The target was the methylated-DNA--[protein]-cysteine S-methyltransferase of [Eubacterium] brachy.

Target sequence: MLNRKEVVNFETAVIETPIGYMRIRGYRNEITEIAYLRDSWEKEKDYVESLGFQELCVHCNFRIFVAKDEEYSDHSTVIEAAFELCEYFHGERKEFSVEICIDENSEFRKSTYEELKNIPYGETRTYGEIAEKVGNKKSSQAVGQSMKRNKIAILLPCHRVIGGGGKLTGYEGGLDRKKFLLNLEKTERKL

Starting nanobody, numbered sequentially along the chain: QVQLVETGGGLVQAGGSLRLSCAASGNEFIIINQGWFRQAPGKQRELVAAIYSSGTTRYADSVKGRFTISRDNTKGSVYLQMNSLKPEDTAVYYCAAIARTPNGRYYMYWGRGTQVTVSS

In silico complex, binder last:
């Protein structure tokens, strides 16, 4: 389409997931944030509606909500990411087509996040392996801190980075959620 | 590209009925979800009714029991039957759809809207 005007406002969606509500934000056709809305895994619709969201649709048995005070472009990357994440949690999607924005001033964190993007669905890497690839084997602790600062859960797959011997450490959404995501990626189920 | 065109709006007295229609046209798309939103002057756009690919329907609390959404899968048309209309239902009504392209991308489309005015 040749006449589309650029959308310069942030767009926000909330999705229902098995591990709680997640908020998706985007700007200029890139995803800028995917985060857990709260620590609770409860899927109380009234909570999300109290925050100014309304149900848009259901996809793969998960509700998708949009902000009442926002307008969405015809080619909303945020809405597309919401659909793709519902498919991911339903076990039907392994790769995402939406673009993400890694807006990071630290060259170390930027390099670390770029390496995360290379970890395939269902695979893991250790903090040491990531540290080695970004040029410093001794930076495993700094890699771990970068994982805790990840603003784009799942699409930037820090849950796929684990400790030596398979230990689960360092996940912004909590270790129970990290375990869920890893199990989901190992146990593909059709619902 | 999908184009959505609403018809059936107009002026009606309180207690009356209107039936809105939304025709979808375009190439190489699969409609996943469709719905109706409305926006009154000075207010935010709000969901009125939605129908999902499963056939499941959802309604705003303010219209439950009065409005019915339906879909003709053969034509790809969506309808909103609006009964027992109230002045508070006065708004521009927009058809919306989520479509999936053959290459697996998702798009949200909006119609231009149709005015519904309910006089007391």
């Amino acid at each position: 389409m040749l006449n589309r005007k650029e959308v310069v406002n942030f767009e926000t969606a909330v999705i229902e997931t098995p591990i709680g509500y997640m908020r998706i934000r985007g700007y200029r056709n890139e995803i800028t944030e995917i985060a857990y809305l709260r620590d609770s895994w409860e899927k109380e619709k009234d909570y999300v509606e109290s925050l100014g969201f309304q149900e848009l649709c259901v996809h793969c048995n998960f509700r998708i909500f949009v902000a009442k005070d926002e307008e969405y472009s015809d080619h909303s990357t945020v809405i597309e990411a919401a659909f793709e994440l519902c498919e991911y949690f339903h076990g039907e999607r392994k790769e995402f087509s939406v673009e993400i924005c890694i807006d990071e001033n630290s060259e170390f964190r930027k390099s670390t996040y770029e390496e995360l993007k290379n970890i395939p669905y269902g695979e893991t890497r250790t903090y040491g392996e990531i540290a080695e690839k970004v040029g410093n084997k001794k930076s495993s602790q700094a890699v771990g801190q970068s994982m805790k600062r990840n603003k784009i859960a799942i699409l930037l797959p820090c849950h796929r980075v684990i400790g030596g011997g398979g230990k689960l450490t360092g996940y912004e959404g909590g270790l129970d959620r990290k375990k869920f995501l890893l199990n989901l990626e190992k146990t593909e189920r059709k619902l | 590209q999908v184009q959505l065109v609403e018809t059936g709006g107009g002026l009606v007295q309180a207690g009356g009925s209107l039936r809105l229609s939304c025709a979808a046209s375009g190439n190489e798309f699969i409609i996943i979800n469709q719905g109706w939103f409305r926006q009154a002057p000075g207010k935010q756009r709000e969901l009125v009714a939605a129908i999902y690919s499963s056939g499941t329907t959802r309604y705003a609390d303010s219209v439950k029991g009065r409005f019915t959404i339906s879909r003709d899968n053969t034509k790809g048309s969506v309808y909103l039957q609006m009964n027992s209309l109230k002045p508070e239902d006065t708004a521009v009504y927009y058809c919306a759809a989520i479509a999936r392209t053959p290459n697996g991308r998702y798009y949200m489309y909006w119609g231009r809207g149709t005015q519904v005015t309910v006089s007391s």

All structures and binding effects described here were computed predictions, not measurements.

The first trial put histidine in place of Tyr107 and leucine in place of Met108 in the binder's CDR3, a predicted upgrade to binding. Histidine lay against target His75, as tyrosine had. Leucine kept methionine's contact with target Tyr72 but not Leu56, and its backbone hydrogen bond moved from target Asp74 to His75. Binder Arg105 also reached target Ser97. The shorter side chains may have seated CDR3 better against the target loop, and the pair was carried forward as the current lead.

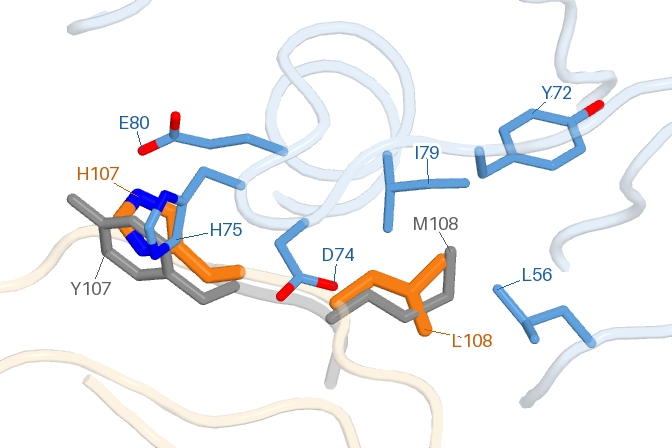
Leucine in place of Met108 and histidine in place of Tyr107 near target Tyr72, Asp74 and His75, with old side chains gray, new ones orange and target residues blue. Each close-up shows one of several predicted models, with close polar atoms joined by dashes; the discussion ignores those that don't recur across predictions.

The second trial placed leucine at the binder's Arg105, asparagine at His107 and valine at Tyr109. As far as predicted binding went, this was highly detrimental, and no reliable complex emerged. Arg105 had formed a salt bridge with target Glu80 and a hydrogen bond with Ser97, neither possible for a leucine side chain. The two replaced rings had both rested on target His75, so several supports probably disappeared together.

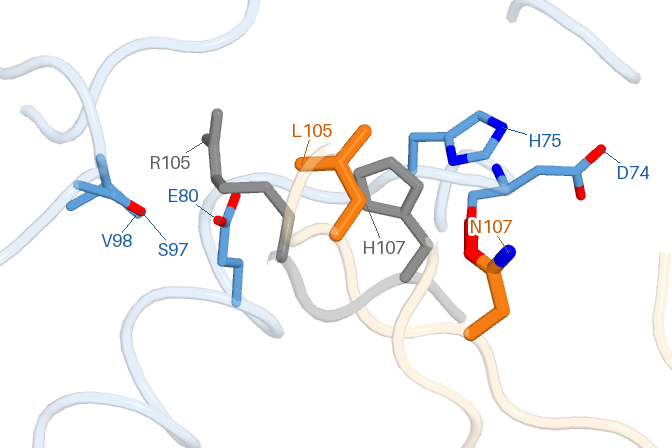
Leucine in place of Arg105 and asparagine in place of His107, with target His75, Glu80 and Ser97.

With glutamate in place of Tyr52 in CDR2, and methionine in place of Tyr106 and glutamine in place of Tyr109 in CDR3, the modelled interface became weaker. Methionine still touched target Glu80 and Phe83 but lost tyrosine's contact with His59 and hydrogen bond to Glu87. Glutamate kept target Val58 but not Cys57, and glutamine left His75. The binder shifted, and a new salt bridge from its Arg100 to target Glu87 apparently could not compensate. The current lead stood.

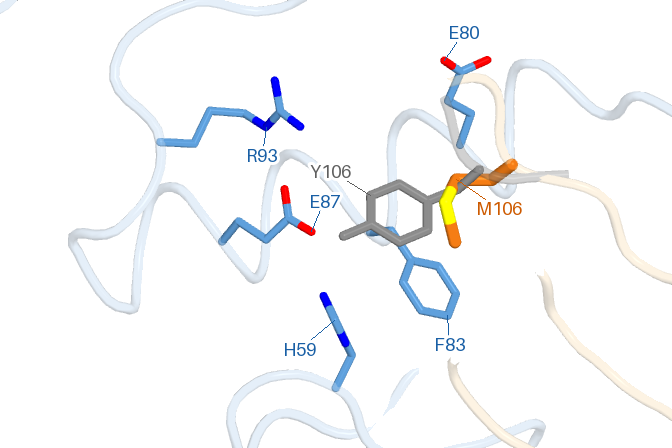
Methionine in place of Tyr106, with target His59, Glu80, Phe83 and Glu87.

For arginine in place of Tyr52, histidine in place of Arg105 and isoleucine in place of Tyr106, the computed verdict was strongly unfavorable. The binder docked differently. Its Arg52 left the target strand at Cys57 and Val58 to pair with Glu80 and Glu87 on the helix, while His105 moved to target Asp69 and Ile106 to Leu56 and Tyr72. Salt bridges in a new orientation seemed a poor substitute for the original CDR3 contacts, and the variant was discarded.

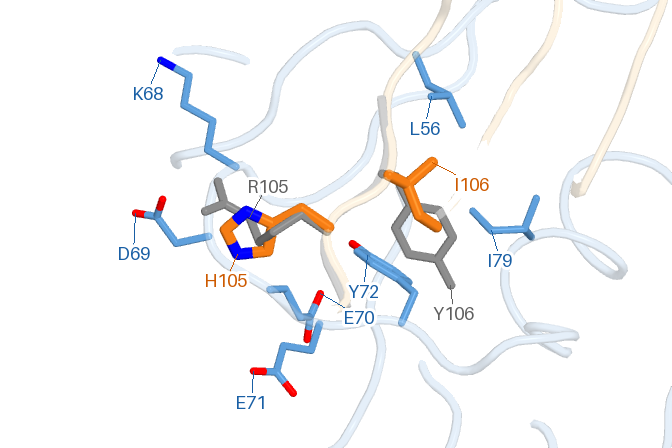
Isoleucine in place of Tyr106 and histidine in place of Arg105 near target Leu56, Asp69 and Tyr72, with the old binder laid onto the new pose.

Aspartate in place of Asn33 in CDR1, with threonine in place of Leu108, amounted to a large predicted downgrade. The binder could not be placed with confidence. Asn33 had lain against target Cys57 and Leu108 against Tyr72, so a charge beside the cysteine or a smaller, polar group beside the ring may have been costly. Neither was kept.

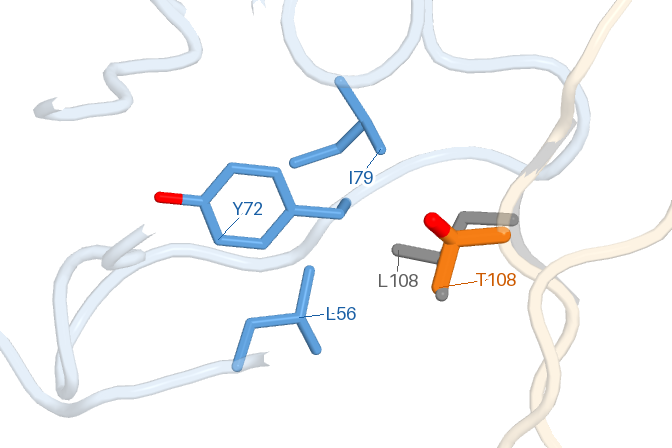
Threonine in place of Leu108 near target Leu56, Tyr72 and Ile79, with the variant laid onto the earlier design's pose.

The sixth trial introduced arginine in place of Ile30, asparagine in place of Tyr52 and isoleucine in place of Arg58, which together were predicted to benefit binding. In CDR2, asparagine traded tyrosine's packing on target Cys57 and Val58 for a hydrogen bond to the Val58 backbone, a natural role for an amide beside a strand. Isoleucine settled against target Glu55, whereas arginine had held no stable contact in the current lead. Position 30 in CDR1 stayed off the interface. Closer fitting to the strand plausibly explained the gain, and all three mutations entered the current lead.

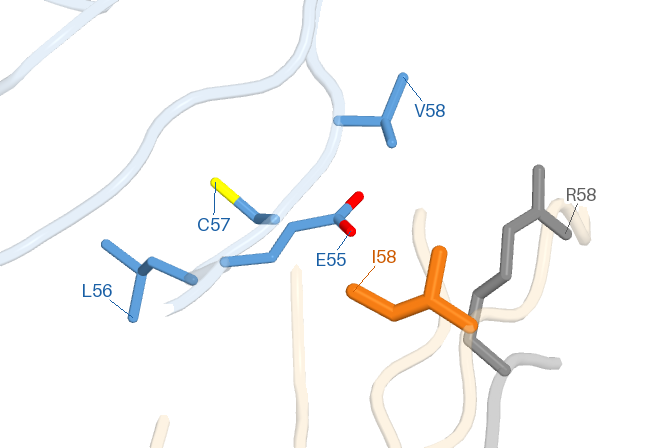
Isoleucine in place of Arg58, with the target strand from Glu55 to Val58.

Under arginine in place of Ile58 and aspartate in place of Thr101, the predicted interface weakened. The restored arginine formed a salt bridge with target Glu55 and also touched Val58, while position 101 in CDR3 made no lasting contact in either form. These contacts did not explain the decline, but they showed that an added salt bridge was no guarantee of improvement. The binder retained Ile58.

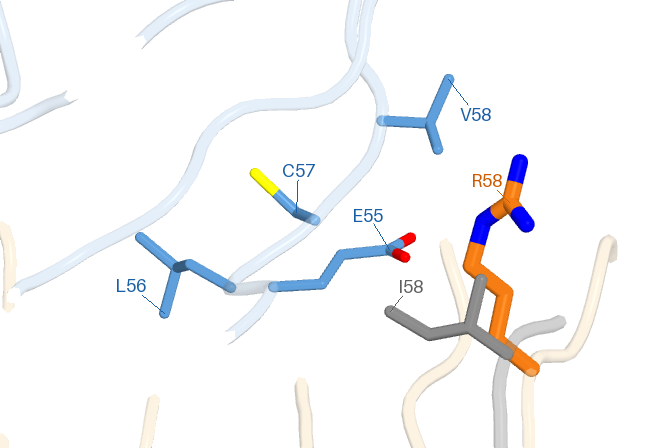
Arginine in place of Ile58, with target Glu55 and Val58.

The eighth trial combined histidine in place of Arg105, tryptophan in place of Tyr106 and isoleucine in place of Leu108, and the modelled verdict was unfavorable. Histidine hydrogen-bonded to target Glu80 but gave up the salt bridge and no longer reached Ser97. Tryptophan preserved the hydrogen bond to target Glu87, though the backbone bond to Glu80 was lost. Isoleucine made a backbone bond to target Asp74, which leucine had only grazed. A looser grip around Glu80 was a plausible cause, and the current lead was unchanged.

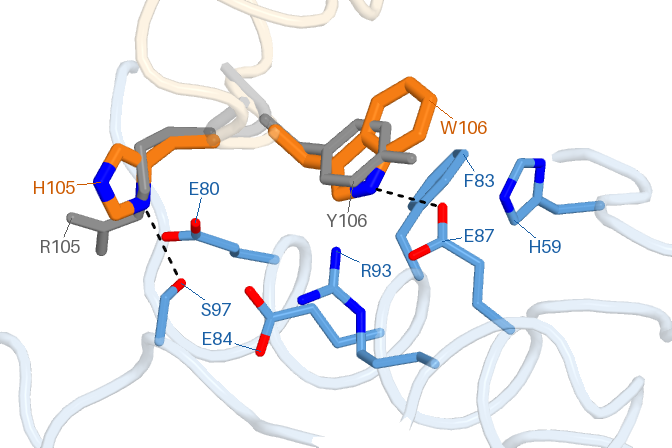
Tryptophan in place of Tyr106 and histidine in place of Arg105, with target Glu80, Phe83, Glu87 and Ser97.

Alanine in place of Ser54, valine in place of Ile98 and serine in place of Pro102 represented a computed upgrade. Only position 98, in CDR3, touched the target, and valine met Phe83 as isoleucine had. Binder Thr56 gained contact with target Val58, while binder His107 lost a hydrogen bond to target His75. The smaller valine may have allowed closer seating, although the contacts gave no clear explanation. This variant became the current lead.

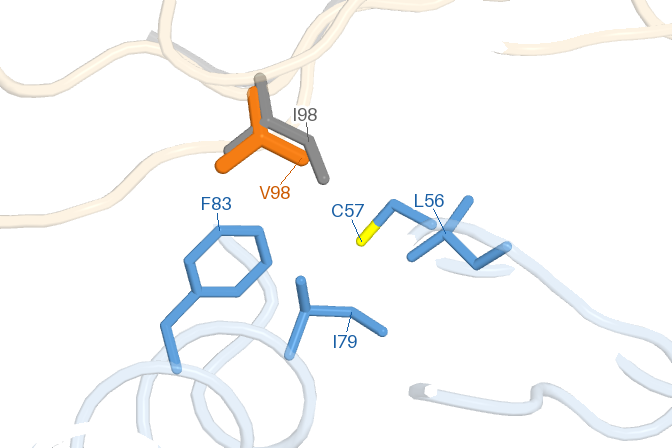
Valine in place of Ile98, with target Leu56, Cys57, Ile79 and Phe83.

As far as predicted binding was concerned, histidine in place of Ile58 with phenylalanine in place of Tyr106 was very detrimental. Phenylalanine still covered target Glu80, Phe83 and Glu87, and added Glu84, but without a hydroxyl it could not hydrogen-bond to Glu87. Histidine gained a hydrogen bond to target Glu55 and binder Arg100 paired with Glu87, while binder Thr56 left target Val58. The result suggested that the hydroxyl mattered, though the accompanying mutation prevented a firm attribution. Both were dropped.

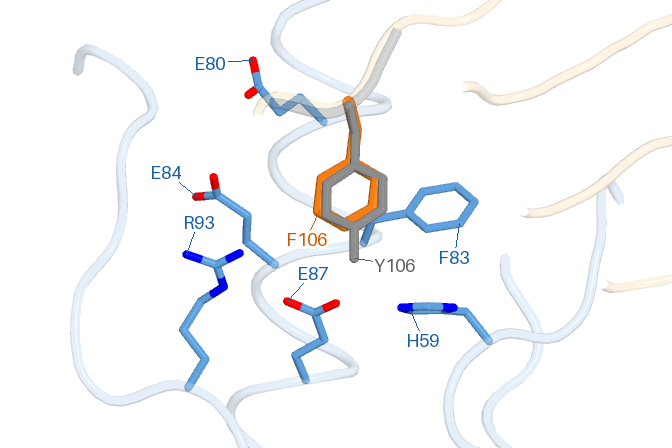
Phenylalanine in place of Tyr106, with target Glu80, Phe83, Glu84 and Glu87.

With serine in place of Ile32 in CDR1 and leucine in place of Val98, the modelled interface grew much weaker. Serine scarcely reached target Phe83, on which isoleucine had rested, while leucine touched both Phe83 and Leu56. Binder Asn33 gained a hydrogen bond to the target's Val58 backbone, but binder Arg105 and Tyr106 lost packing against target Ser97 and Glu80, respectively. Redistributing bulk around Phe83 may have disturbed CDR3, and the current lead remained.

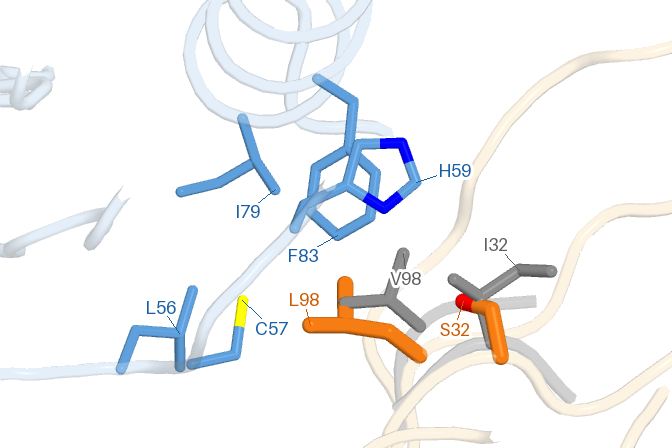
Leucine in place of Val98 and serine in place of Ile32, with target Leu56 and Phe83.

In the twelfth trial, with serine in place of Asn33 and aspartate in place of Thr101, the predicted verdict was favorable. Serine kept the contact with target Cys57, Asp101 remained clear of the target, and binder His107 recovered its hydrogen bond to target His75. A small, neutral side chain may have suited the space beside Cys57. Asp101 had now appeared in both a loss and a gain, leaving its own contribution uncertain. Both mutations joined the current lead.

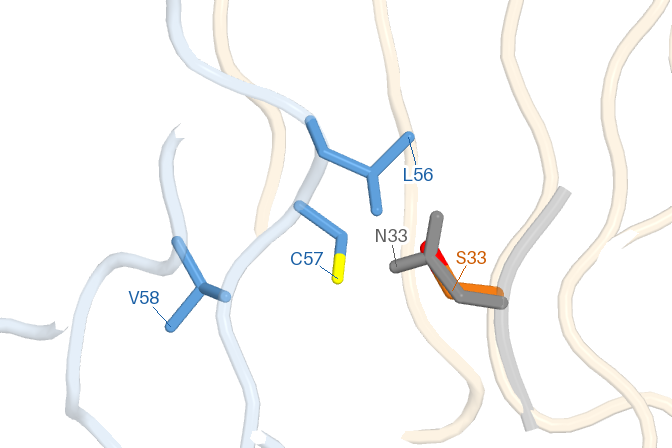
Serine in place of Asn33, with target Leu56, Cys57 and Val58.

Leucine in place of Asn52, leucine in place of Val98 and proline in place of Arg100 made for a severe predicted downgrade, leaving no dependable binding pose. Leucine could not supply asparagine's hydrogen bond to the target's Val58 backbone, and position 98 again changed shape beside target Phe83. Proline removed a positive charge near target Arg93 but may have constrained CDR3. The causes could not be separated, and none of the three was retained.

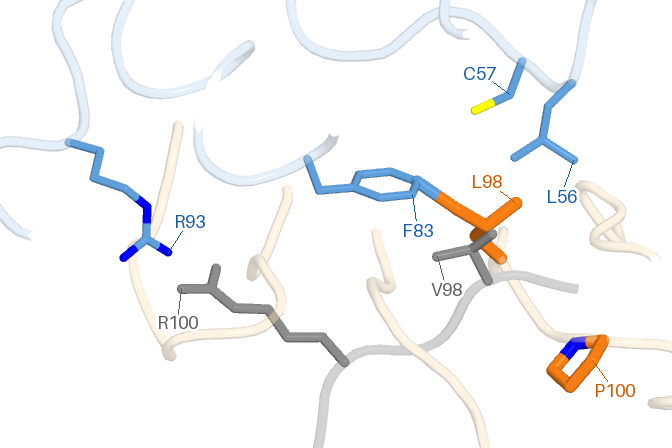
Leucine in place of Val98 and proline in place of Arg100, with target Leu56, Phe83 and Arg93.

For binding the target, tyrosine in place of Ile32 with glycine in place of Ala50 was computed to be detrimental. Tyrosine leaned on target His59, where isoleucine had only brushed His59 and Phe83. Glycine removed CDR2's slight touch on target Leu56, and binder Thr56 lost target Val58. The new ring may not have repaid a looser hold on the strand, and the current lead was kept.

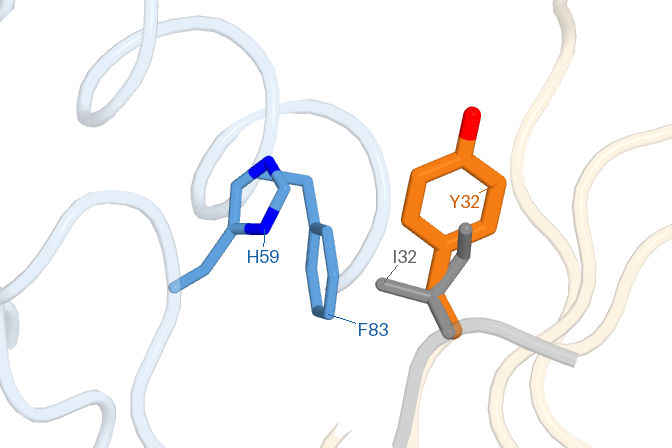
Tyrosine in place of Ile32, with target His59 and Phe83.

Under serine in place of Arg100, phenylalanine in place of Tyr106 and proline in place of Leu108, the predicted interface became far weaker, and no convincing complex formed. Phenylalanine lacked the hydroxyl suited to bonding with target His59 and Glu87. Leu108 had nestled against target Tyr72 and Ile79 and made a backbone hydrogen bond with Asp74, which proline, having no amide hydrogen, could have disrupted. Any relief from removing Arg100's charge near target Arg93 was apparently outweighed, and the variant was set aside.

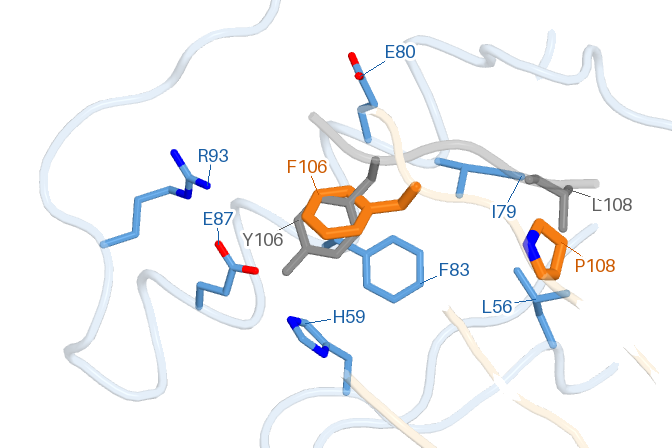
Phenylalanine in place of Tyr106 and proline in place of Leu108, with target His59, Ile79, Phe83 and Glu87.

For leucine in place of Arg105, lysine in place of His107 and arginine in place of Leu108, the modelled verdict was strongly unfavorable. The binder took up another orientation. Position 105 lost target Glu80 and Ser97, lysine left target His75 and merely grazed Phe83, and Arg108 abandoned target Tyr72 and Ile79 for His59, Phe83 and a salt bridge with Glu87. Removing charge where it had a partner and adding it at a hydrophobic contact probably dislodged CDR3. These mutations were not kept.

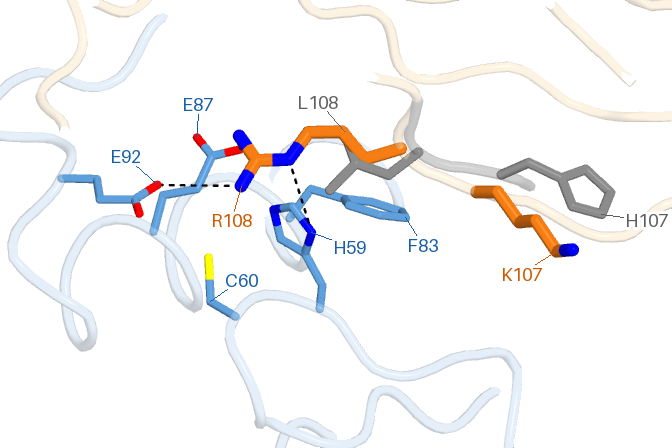
Arginine in place of Leu108 and lysine in place of His107 near target His59, Phe83 and Glu87, with the old binder laid onto the new pose.

The best design overall came from the twelfth trial. It carried Arg30, Ser33, Asn52, Ala54, Ile58, Val98, Asp101, Ser102, His107 and Leu108, and its confidently modelled interface was predicted to be far better than that of the starting nanobody.

Final sequence: QVQLVETGGGLVQAGGSLRLSCAASGNEFRIISQGWFRQAPGKQRELVAAINSAGTTIYADSVKGRFTISRDNTKGSVYLQMNSLKPEDTAVYYCAAVARDSNGRYHLYWGRGTQVTVSS

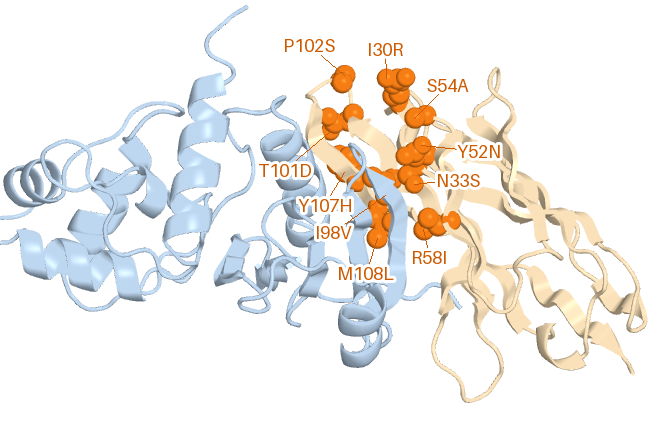
The final complex, with the target pale blue, the binder pale orange and the side chains that differ from the start as orange spheres.

The predictions favored a binder whose CDR3 held both the target helix and the neighboring loop. This called for arginine at 105 to reach target Glu80 and Ser97, tyrosine at 106 to cover Phe83 and bond with His59 and Glu87, histidine at 107 against His75, and leucine at 108 against Tyr72 and Ile79 with its backbone free to hydrogen-bond. Valine at 98 and the original isoleucine at 32 suited the region around target Phe83. Along the target strand, the favored binder residues were compact and uncharged: serine at 33 beside Cys57, asparagine at 52 bonding to the Val58 backbone, and isoleucine at 58 against Glu55. The binder's framework residues Phe37, Gln44, Arg45 and Leu47, never varied, added contacts with target Gln54 to Leu56 and Lys68.

The predictions disfavored variants that replaced binder Arg105 or Tyr106, put leucine at 98, placed polar residues or proline at 108, or introduced charge at 33 or 52, and new salt bridges repeatedly failed to rescue a design. Because every trial combined mutations, these preferences were better supported as a set than at any single position.